Minibinder design against an Actinomycetes HNH endonuclease

The target was an HNH endonuclease from Actinomycetes, possibly a single domain of it. Its binding site combined strands near the N-terminus with neighbouring helices, presenting hydrophobic side chains among charged and polar ones.

Target sequence: MHTVLYCSPNGLVYETRAYTKADIDQLVQTQGLHCLSSADRQFDFWFSASPRKCQRQTNTIATELLMATTNFSARTVPLLRGCVVIATHDSDGDLDGLSWQQLDLLAAKNRAITNRHARVLARRIARDARKQRPEADRIAARPAPAAPAQLASTQ

Starting minibinder, 94 residues: MSSSEEASLRLAPIRFNRLLRHLERLIERGASDEEIEEIIDRAVEIFVELSEHKKAGRLPYDEFKAFYKAFASVVKRYGGDDEVLDYLYELLNQ

Computed backbone of the complex, before any changes:
């Protein structure tokens, strides 16, 4: 049982538990899972390879954390979409949970983002959101489904 | 608020609660004073981050007060460091 971070595209971040990669598939709600790892190999960002239309919203927090922990620049970091799970792996490459030291490191990397880099990324994300507005308007006009309250509670 | 401030706001409670649980386990297992006090110092650093979010209006006072009560309770269980407790109370009232 491992504690991982769940990042919603709406800006919420929770601790949740995962045992295996199959649990990550369920958290990300995907038919194909991609992973990008941080430069120091401490963080693995799991996300959908083919996000559904309702899951194409850019995940601002996860994208920023990806930029903060990789060699991507604010101009080149991939825009992560939908739900993102942040975890680590053990020496065998198997899924592992984040330690408190790794959570501190993640926060430290985030604080090191310069205002210039944050602004460049924010402009990219805003431009992307404008391109997606017609699709988002159609999705928002649908009757709301039952709210997904299935996220694991934070501990 | 900027996205980096939003990430900081969302990560700080997670980091703080994880560290308090670790601290509680160390106290229960009778870890050395040096190890416990190192974790208290790190928790104070995160509590300062939370207080900055509270002062800036990003974190509601009632939520910050809940973090204060939890941290103060653990410090009192360890043996009551009046200096730390006074500092936490000072931050609560800023």
């Amino acid at each position: 049982m491992h504690t991982v971070l769940y990042c919603s595209p709406n800006g919420l971040v929770y601790e949740t538990r995962a045992y295996t990669k199959a649990d990550i598939d369920q958290l990300v709600q995907t038919q194909g899972l991609h992973c990008l790892s941080s430069a120091d190999r401490q963080f693995d960002f799991w996300f959908s390879a083919s996000p559904r239309k309702c899951q194409r919203q850019t995940n601002t927090i996860a994208t920023e954390l990806l930029m903060a922990t990789t060699n991507f620049s604010a101009r080149t970091v991939p825009l992560l979409r939908g739900c993102v799970v942040i975890a680590t792996h053990d020496s065998d490459g198997d899924l592992d949970g984040l330690s408190w030291q790794q959570l501190d490191l993640l926060a430290a990397k985030n604080r090191a983002i310069t205002n210039r880099h944050a602004r460049v990324l924010a402009r990219r994300i805003a431009r992307d959101a404008r391109k997606q507005r017609p699709e988002a308007d159609r999705i928002a006009a649908r009757p709301a489904p039952a709210a997904p309250a299935q996220l694991a509670s934070t501990q | 608020m900027s996205s980096s401030e939003e990430a900081s706001l969302r990560l700080a409670p997670i980091r703080f609660n994880r560290l308090l649980r670790h601290l509680e386990r160390l106290i229960e297992r009778g870890a050395s004073d040096e190890e416990i006090e190192e974790i208290i110092d790190r928790a104070v650093e995160i509590f300062v981050e939370l207080s900055e979010h509270k002062k800036a209006g990003r974190l509601p006072y009632d939520e910050f007060k809940a973090f204060y009560k939890a941290f103060a309770s653990v410090v009192k269980r360890y043996g009551g460091d009046d200096e730390v407790l006074d500092y936490l109370y000072e931050l609560l009232n800023q």

The binder's first helix ran across the site, from target I61, E64 and N110 at one end to target E15 and W100 at the other. Its second helix added contacts with target W100 and R111. Each step mutated the template, meaning the best design up to that point. All structures and outcomes here were computed, and experiments might show something different.

Step 1. With R15A, computed binding went down. Binder R15 had rested against target L103, D104 and A107 and formed a salt bridge with D104, although it also lay near the positive charge of target R111. Alanine reached only L103, and the salt bridge from binder R21 to target E15 disappeared too. Relief from repulsion, plus new packing by binder I14 and E49, apparently did not repay these losses.

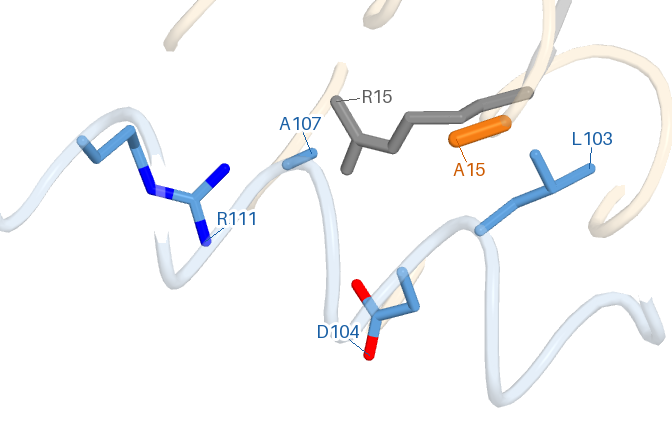
R15A beside target L103, D104, A107 and R111, with the old side chain gray, the new one orange and target residues blue. These views use one predicted model apiece and draw its polar contacts as dashes; the description keeps to bonds found in a majority of the models.

Step 2. The pair I14Y and I39L was predicted to be very harmful. Binder I14 had sat on the target's strand residues L5, V13, Y14 and E15, while I39, in the second helix, touched target W100. The variant could not be placed reliably on the target. Crowding by the larger tyrosine was plausible, but this step could not separate the mutations.

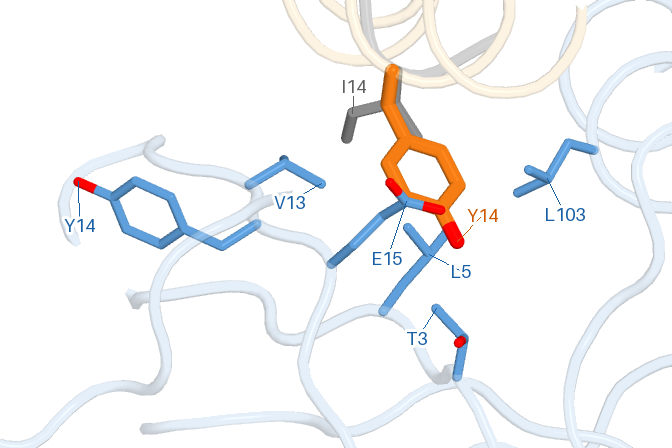
I14Y overlaid on the template's pose, near target L5, V13, Y14 and E15.

Step 3. R15K underperformed the template in silico by a wide margin. No dependable complex emerged, even though the positive charge was preserved. Together with the alanine result, this suggested that arginine's longer reach and flat guanidinium group mattered for pairing with target D104 while lying against L103 and A107.

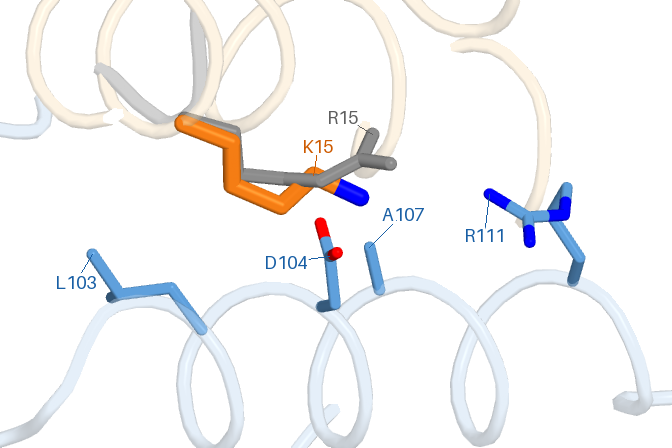
R15K superimposed on the template's pose, with target L103, D104, A107 and R111.

Step 4. When S4V and R42H were introduced together, computed binding went up. Near the start of the first helix, valine kept the backbone hydrogen bonds to target E64 and N110 and added packing against target N110 and I113. In the second helix, binder R42 had only grazed target W100 and D104, whereas histidine settled against both and hydrogen-bonded to D104. Either the added nonpolar surface or the compact polar ring could have supplied the gain. Both mutations were carried into the new template.

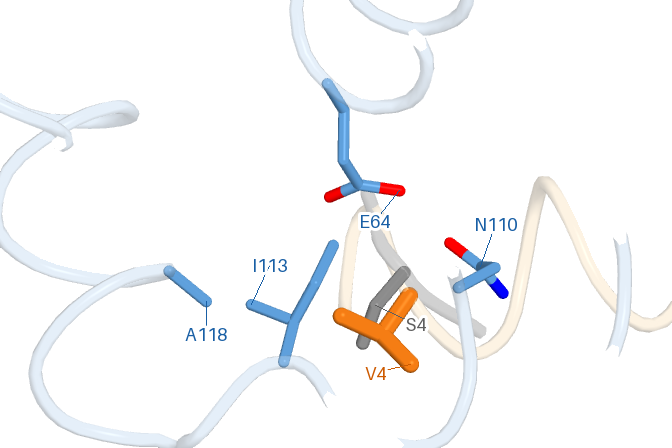
S4V among target E64, N110, I113 and A118.

Step 5. Combining L11V with I14L sent computed binding sharply down. Binder L11 had contacted L106 and A107 on a target helix, next to where I14 met the strands. The variant's placement was uncertain. Valine shortens one side chain and leucine moves the branch point of the other, so this patch may have required a particular shape as well as hydrophobicity.

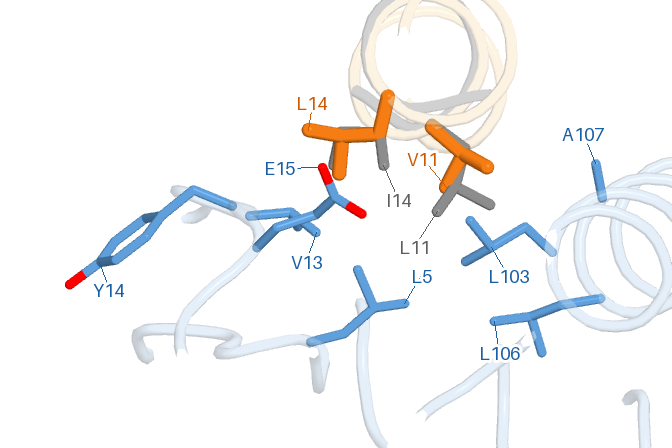
L11V and I14L overlaid on the template's pose, facing target L5, V13, L103, L106 and A107.

Step 6. The variant with V4A and E6P greatly underperformed in silico. Alanine held no stable contact, giving up both valine's packing and the backbone hydrogen bonds to target E64 and N110. Proline only brushed target I61, where glutamate had packed, and binder H42 lost its packing against target D104. A smaller anchor, proline's constrained backbone, or both may have loosened the start of the helix.

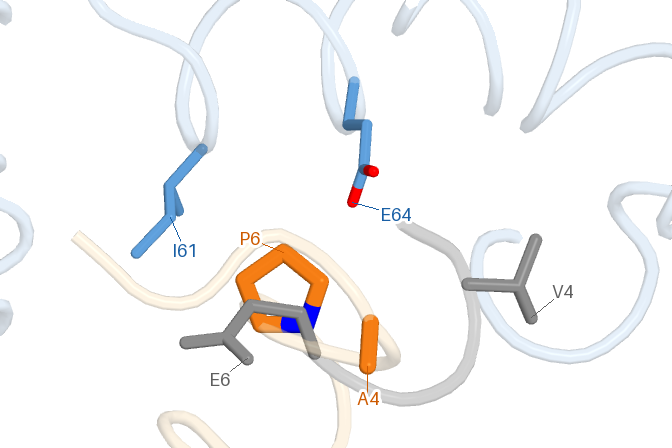
V4A and E6P near target I61 and E64, with the template laid onto the variant's pose.

Step 7. S8T together with N17R was predicted to be strongly harmful. Both first-helix positions had been peripheral: S8 scarcely reached target N110, and N17 had no consistent partner. The old contacts did not explain so large an effect, and the variant gave no trustworthy arrangement to inspect.

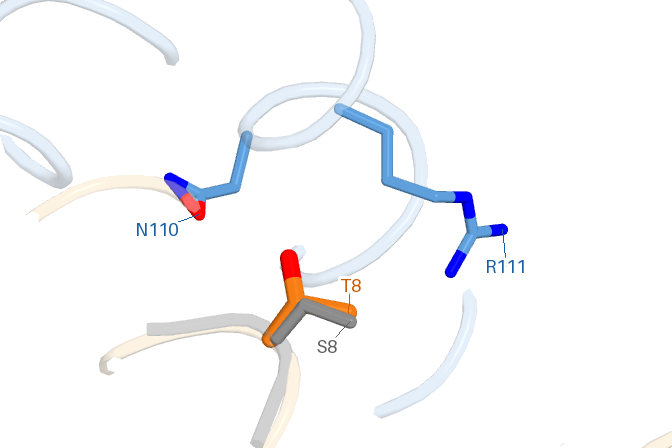
S8T beside target N110 and R111.

Step 8. After R18I and H42L, computed binding went far down. Binder R18 had formed a salt bridge with target E15 and a hydrogen bond to the backbone of target L98. Isoleucine offered only packing, against target E15, W100 and L103. Leucine at binder position 42 still met target W100 but lost D104, to which its side chain could not hydrogen-bond. Polar contacts vanished at both positions, so neither mutation could be blamed alone.

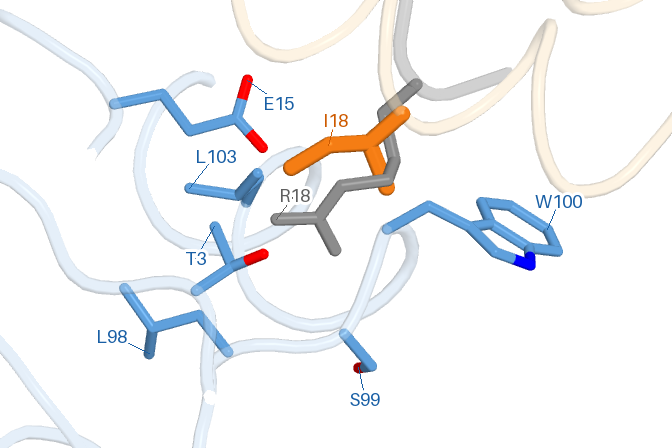
R18I surrounded by target E15, L98, W100 and L103.

Step 9. Pairing E6P with L11V was predicted to do substantial harm. The binder had no well-defined position, so the fate of its contacts with target I61, L106 and A107 was unknown. Each mutation had already appeared in another unfavorable pair, which cast suspicion on both without isolating either.

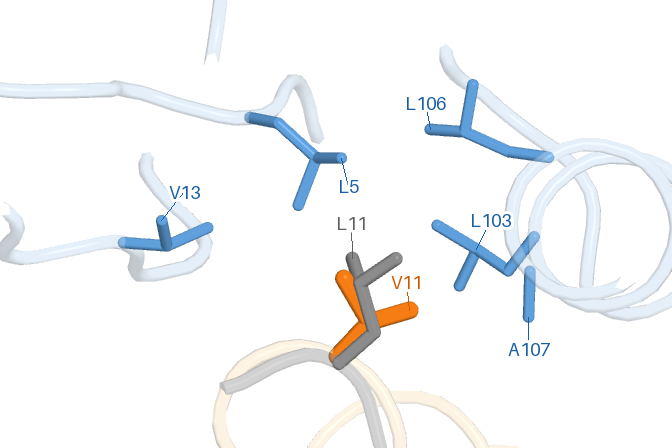
L11V superimposed on the template's pose, near target L5, V13, L103, L106 and A107.

Step 10. V4A plus R18Y brought computed binding steeply down. No reliable complex was obtained. Alanine may have forfeited valine's packing against target N110 and I113, and a rigid, neutral tyrosine may have fitted poorly where binder R18 had reached target E15 and L98.

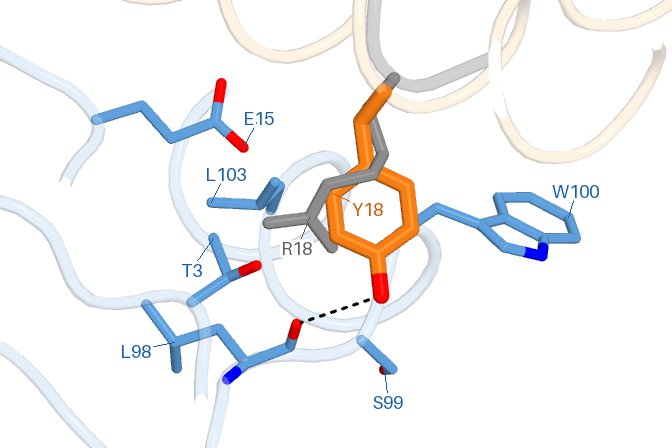
R18Y with target E15, L98, W100 and L103.

Step 11. S8T on its own underperformed in silico. Threonine gained a hydrogen bond to target N110, which serine had hardly touched, so the contacts did not account for the decline. The loss was milder than in step 7, suggesting that N17R had added to the damage there.

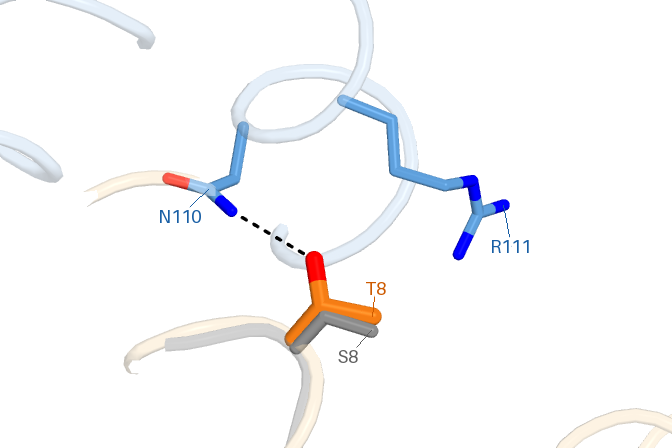
S8T alone, next to target N110 and R111.

Step 12. The combination of E6I and L19Y was predicted to be harmful. Isoleucine touched target I61, as glutamate had. Tyrosine kept leucine's contact with target W100 and also packed against and hydrogen-bonded to target D104, while binder H42 lost its contacts with both. The tyrosine may therefore have displaced a neighbour from the same patch, although a cost from E6I could not be excluded.

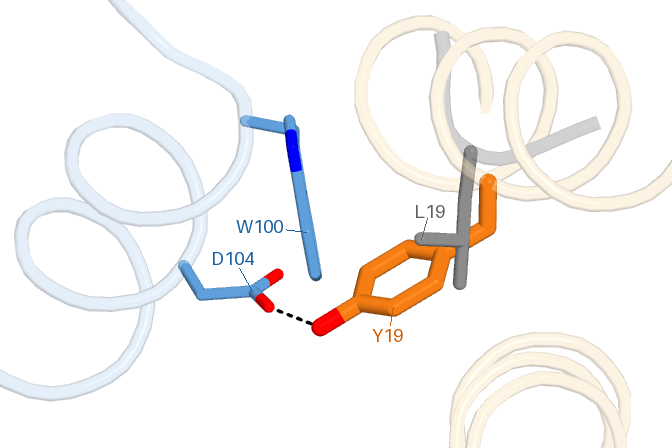
L19Y beside target W100 and D104.

Step 13. A7T was predicted to be harmless, leaving computed binding about level. Alanine had lightly touched target I61, E64 and N110. Threonine hydrogen-bonded to E64 and pressed against target L65 and N110, but binder E6 lost target I61 and binder L11 lost target L106. Gains and losses seemed to cancel, and the mutation was not kept.

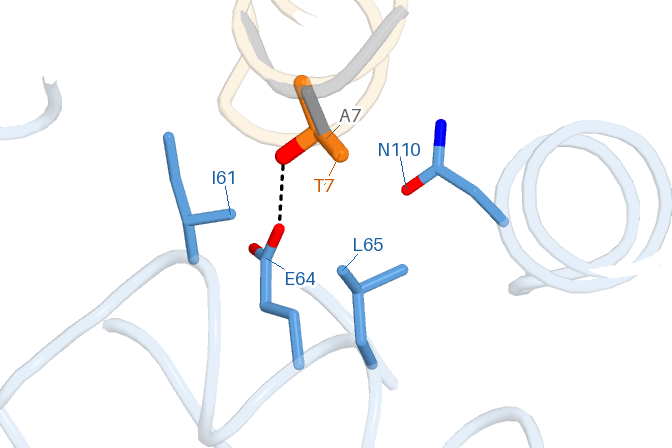
A7T among target I61, E64, L65 and N110.

Step 14. With I14Y and R15H, the design underperformed heavily in silico. Its position on the target was unresolved. Histidine is shorter than arginine and mostly neutral, making it an unlikely substitute in the salt bridge to target D104, while tyrosine may have been too bulky for isoleucine's seat on the strands.

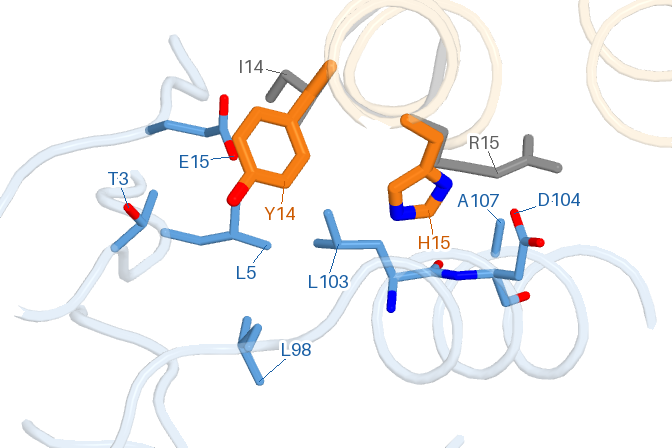
I14Y and R15H overlaid on the template's pose, with target L5, E15, L103, D104 and A107.

Step 15. I14Y alone drove computed binding far down. Again there was no credible bound arrangement, so this mutation was sufficient for a loss like those in steps 2 and 14. The surface around target L5 and V13 probably suited a compact, beta-branched side chain better than a large ring with a polar tip. The effect of I39L remained unknown.

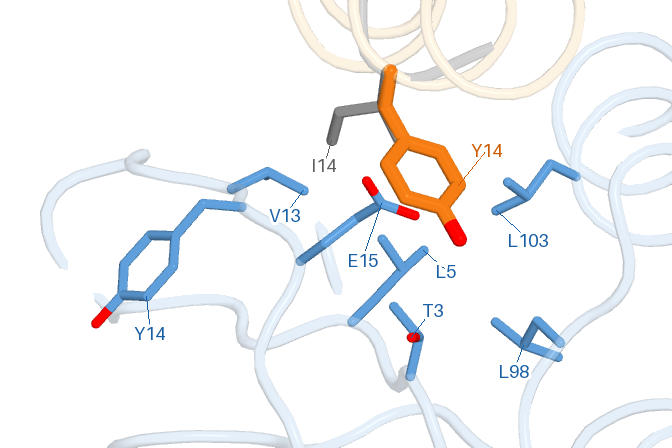
I14Y alone on the template's pose, near target L5, V13, Y14, E15 and L103.

Step 16. R18A was predicted to be helpful, and the variant became the template. Alanine retained contact only with target W100, giving up the salt bridge to E15, the hydrogen bond to L98 and packing against L103. Binder H42 also lost its packing against target D104, and binder E49 its salt bridge to target R111. In exchange, binder I14 reached target L103 and binder R21 hydrogen-bonded to target T3. A small side chain may have let the helix seat better. That would fit the results for the bulkier isoleucine and tyrosine, although neither was tested alone.

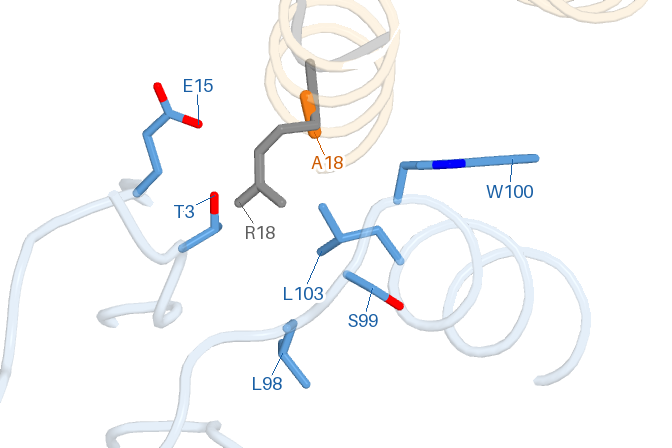
R18A with target T3, E15, L98, W100 and L103.

The best design overall carried S4V, R18A and R42H. It outperformed the starting minibinder in silico, and its interface was predicted with confidence.

Final sequence: MSSVEEASLRLAPIRFNALLRHLERLIERGASDEEIEEIIDHAVEIFVELSEHKKAGRLPYDEFKAFYKAFASVVKRYGGDDEVLDYLYELLNQ

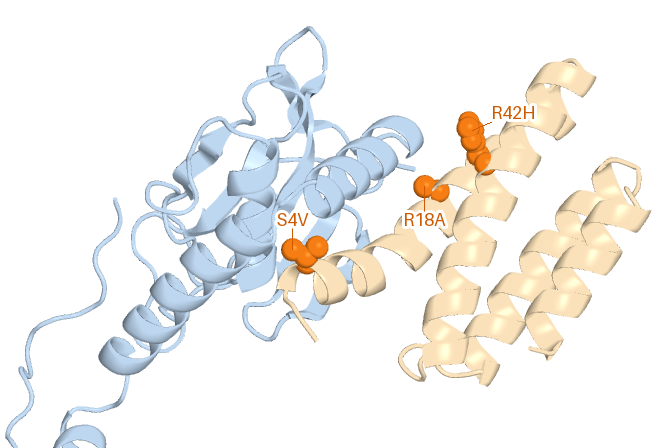
The final complex, with the target pale blue, the binder pale orange and the side chains changed by S4V, R18A and R42H as orange spheres.

The predictions favored a first helix with closely fitted aliphatic side chains at its centre: I14 on the target's strands and L103, and L11 against target L106 and A107. Beside them, they favored arginine at binder position 15, paired with target D104, while R21 supplied the salt bridge to target E15. Valine at position 4, reaching target N110 and I113, and histidine at 42 were favored as a pair. Around target W100, the preferred arrangement was a small residue at binder position 18, accompanied by L19, H22, I39 and H42.

The predictions argued most directly against tyrosine at binder position 14, lysine or alanine at 15, and threonine at 8. Shortening positions 4 or 11, proline at 6, leucine at 14 or 42, and bulky replacements at 18 or 19 were disfavored only in combinations. An added hydrogen bond was not in itself enough to raise computed binding.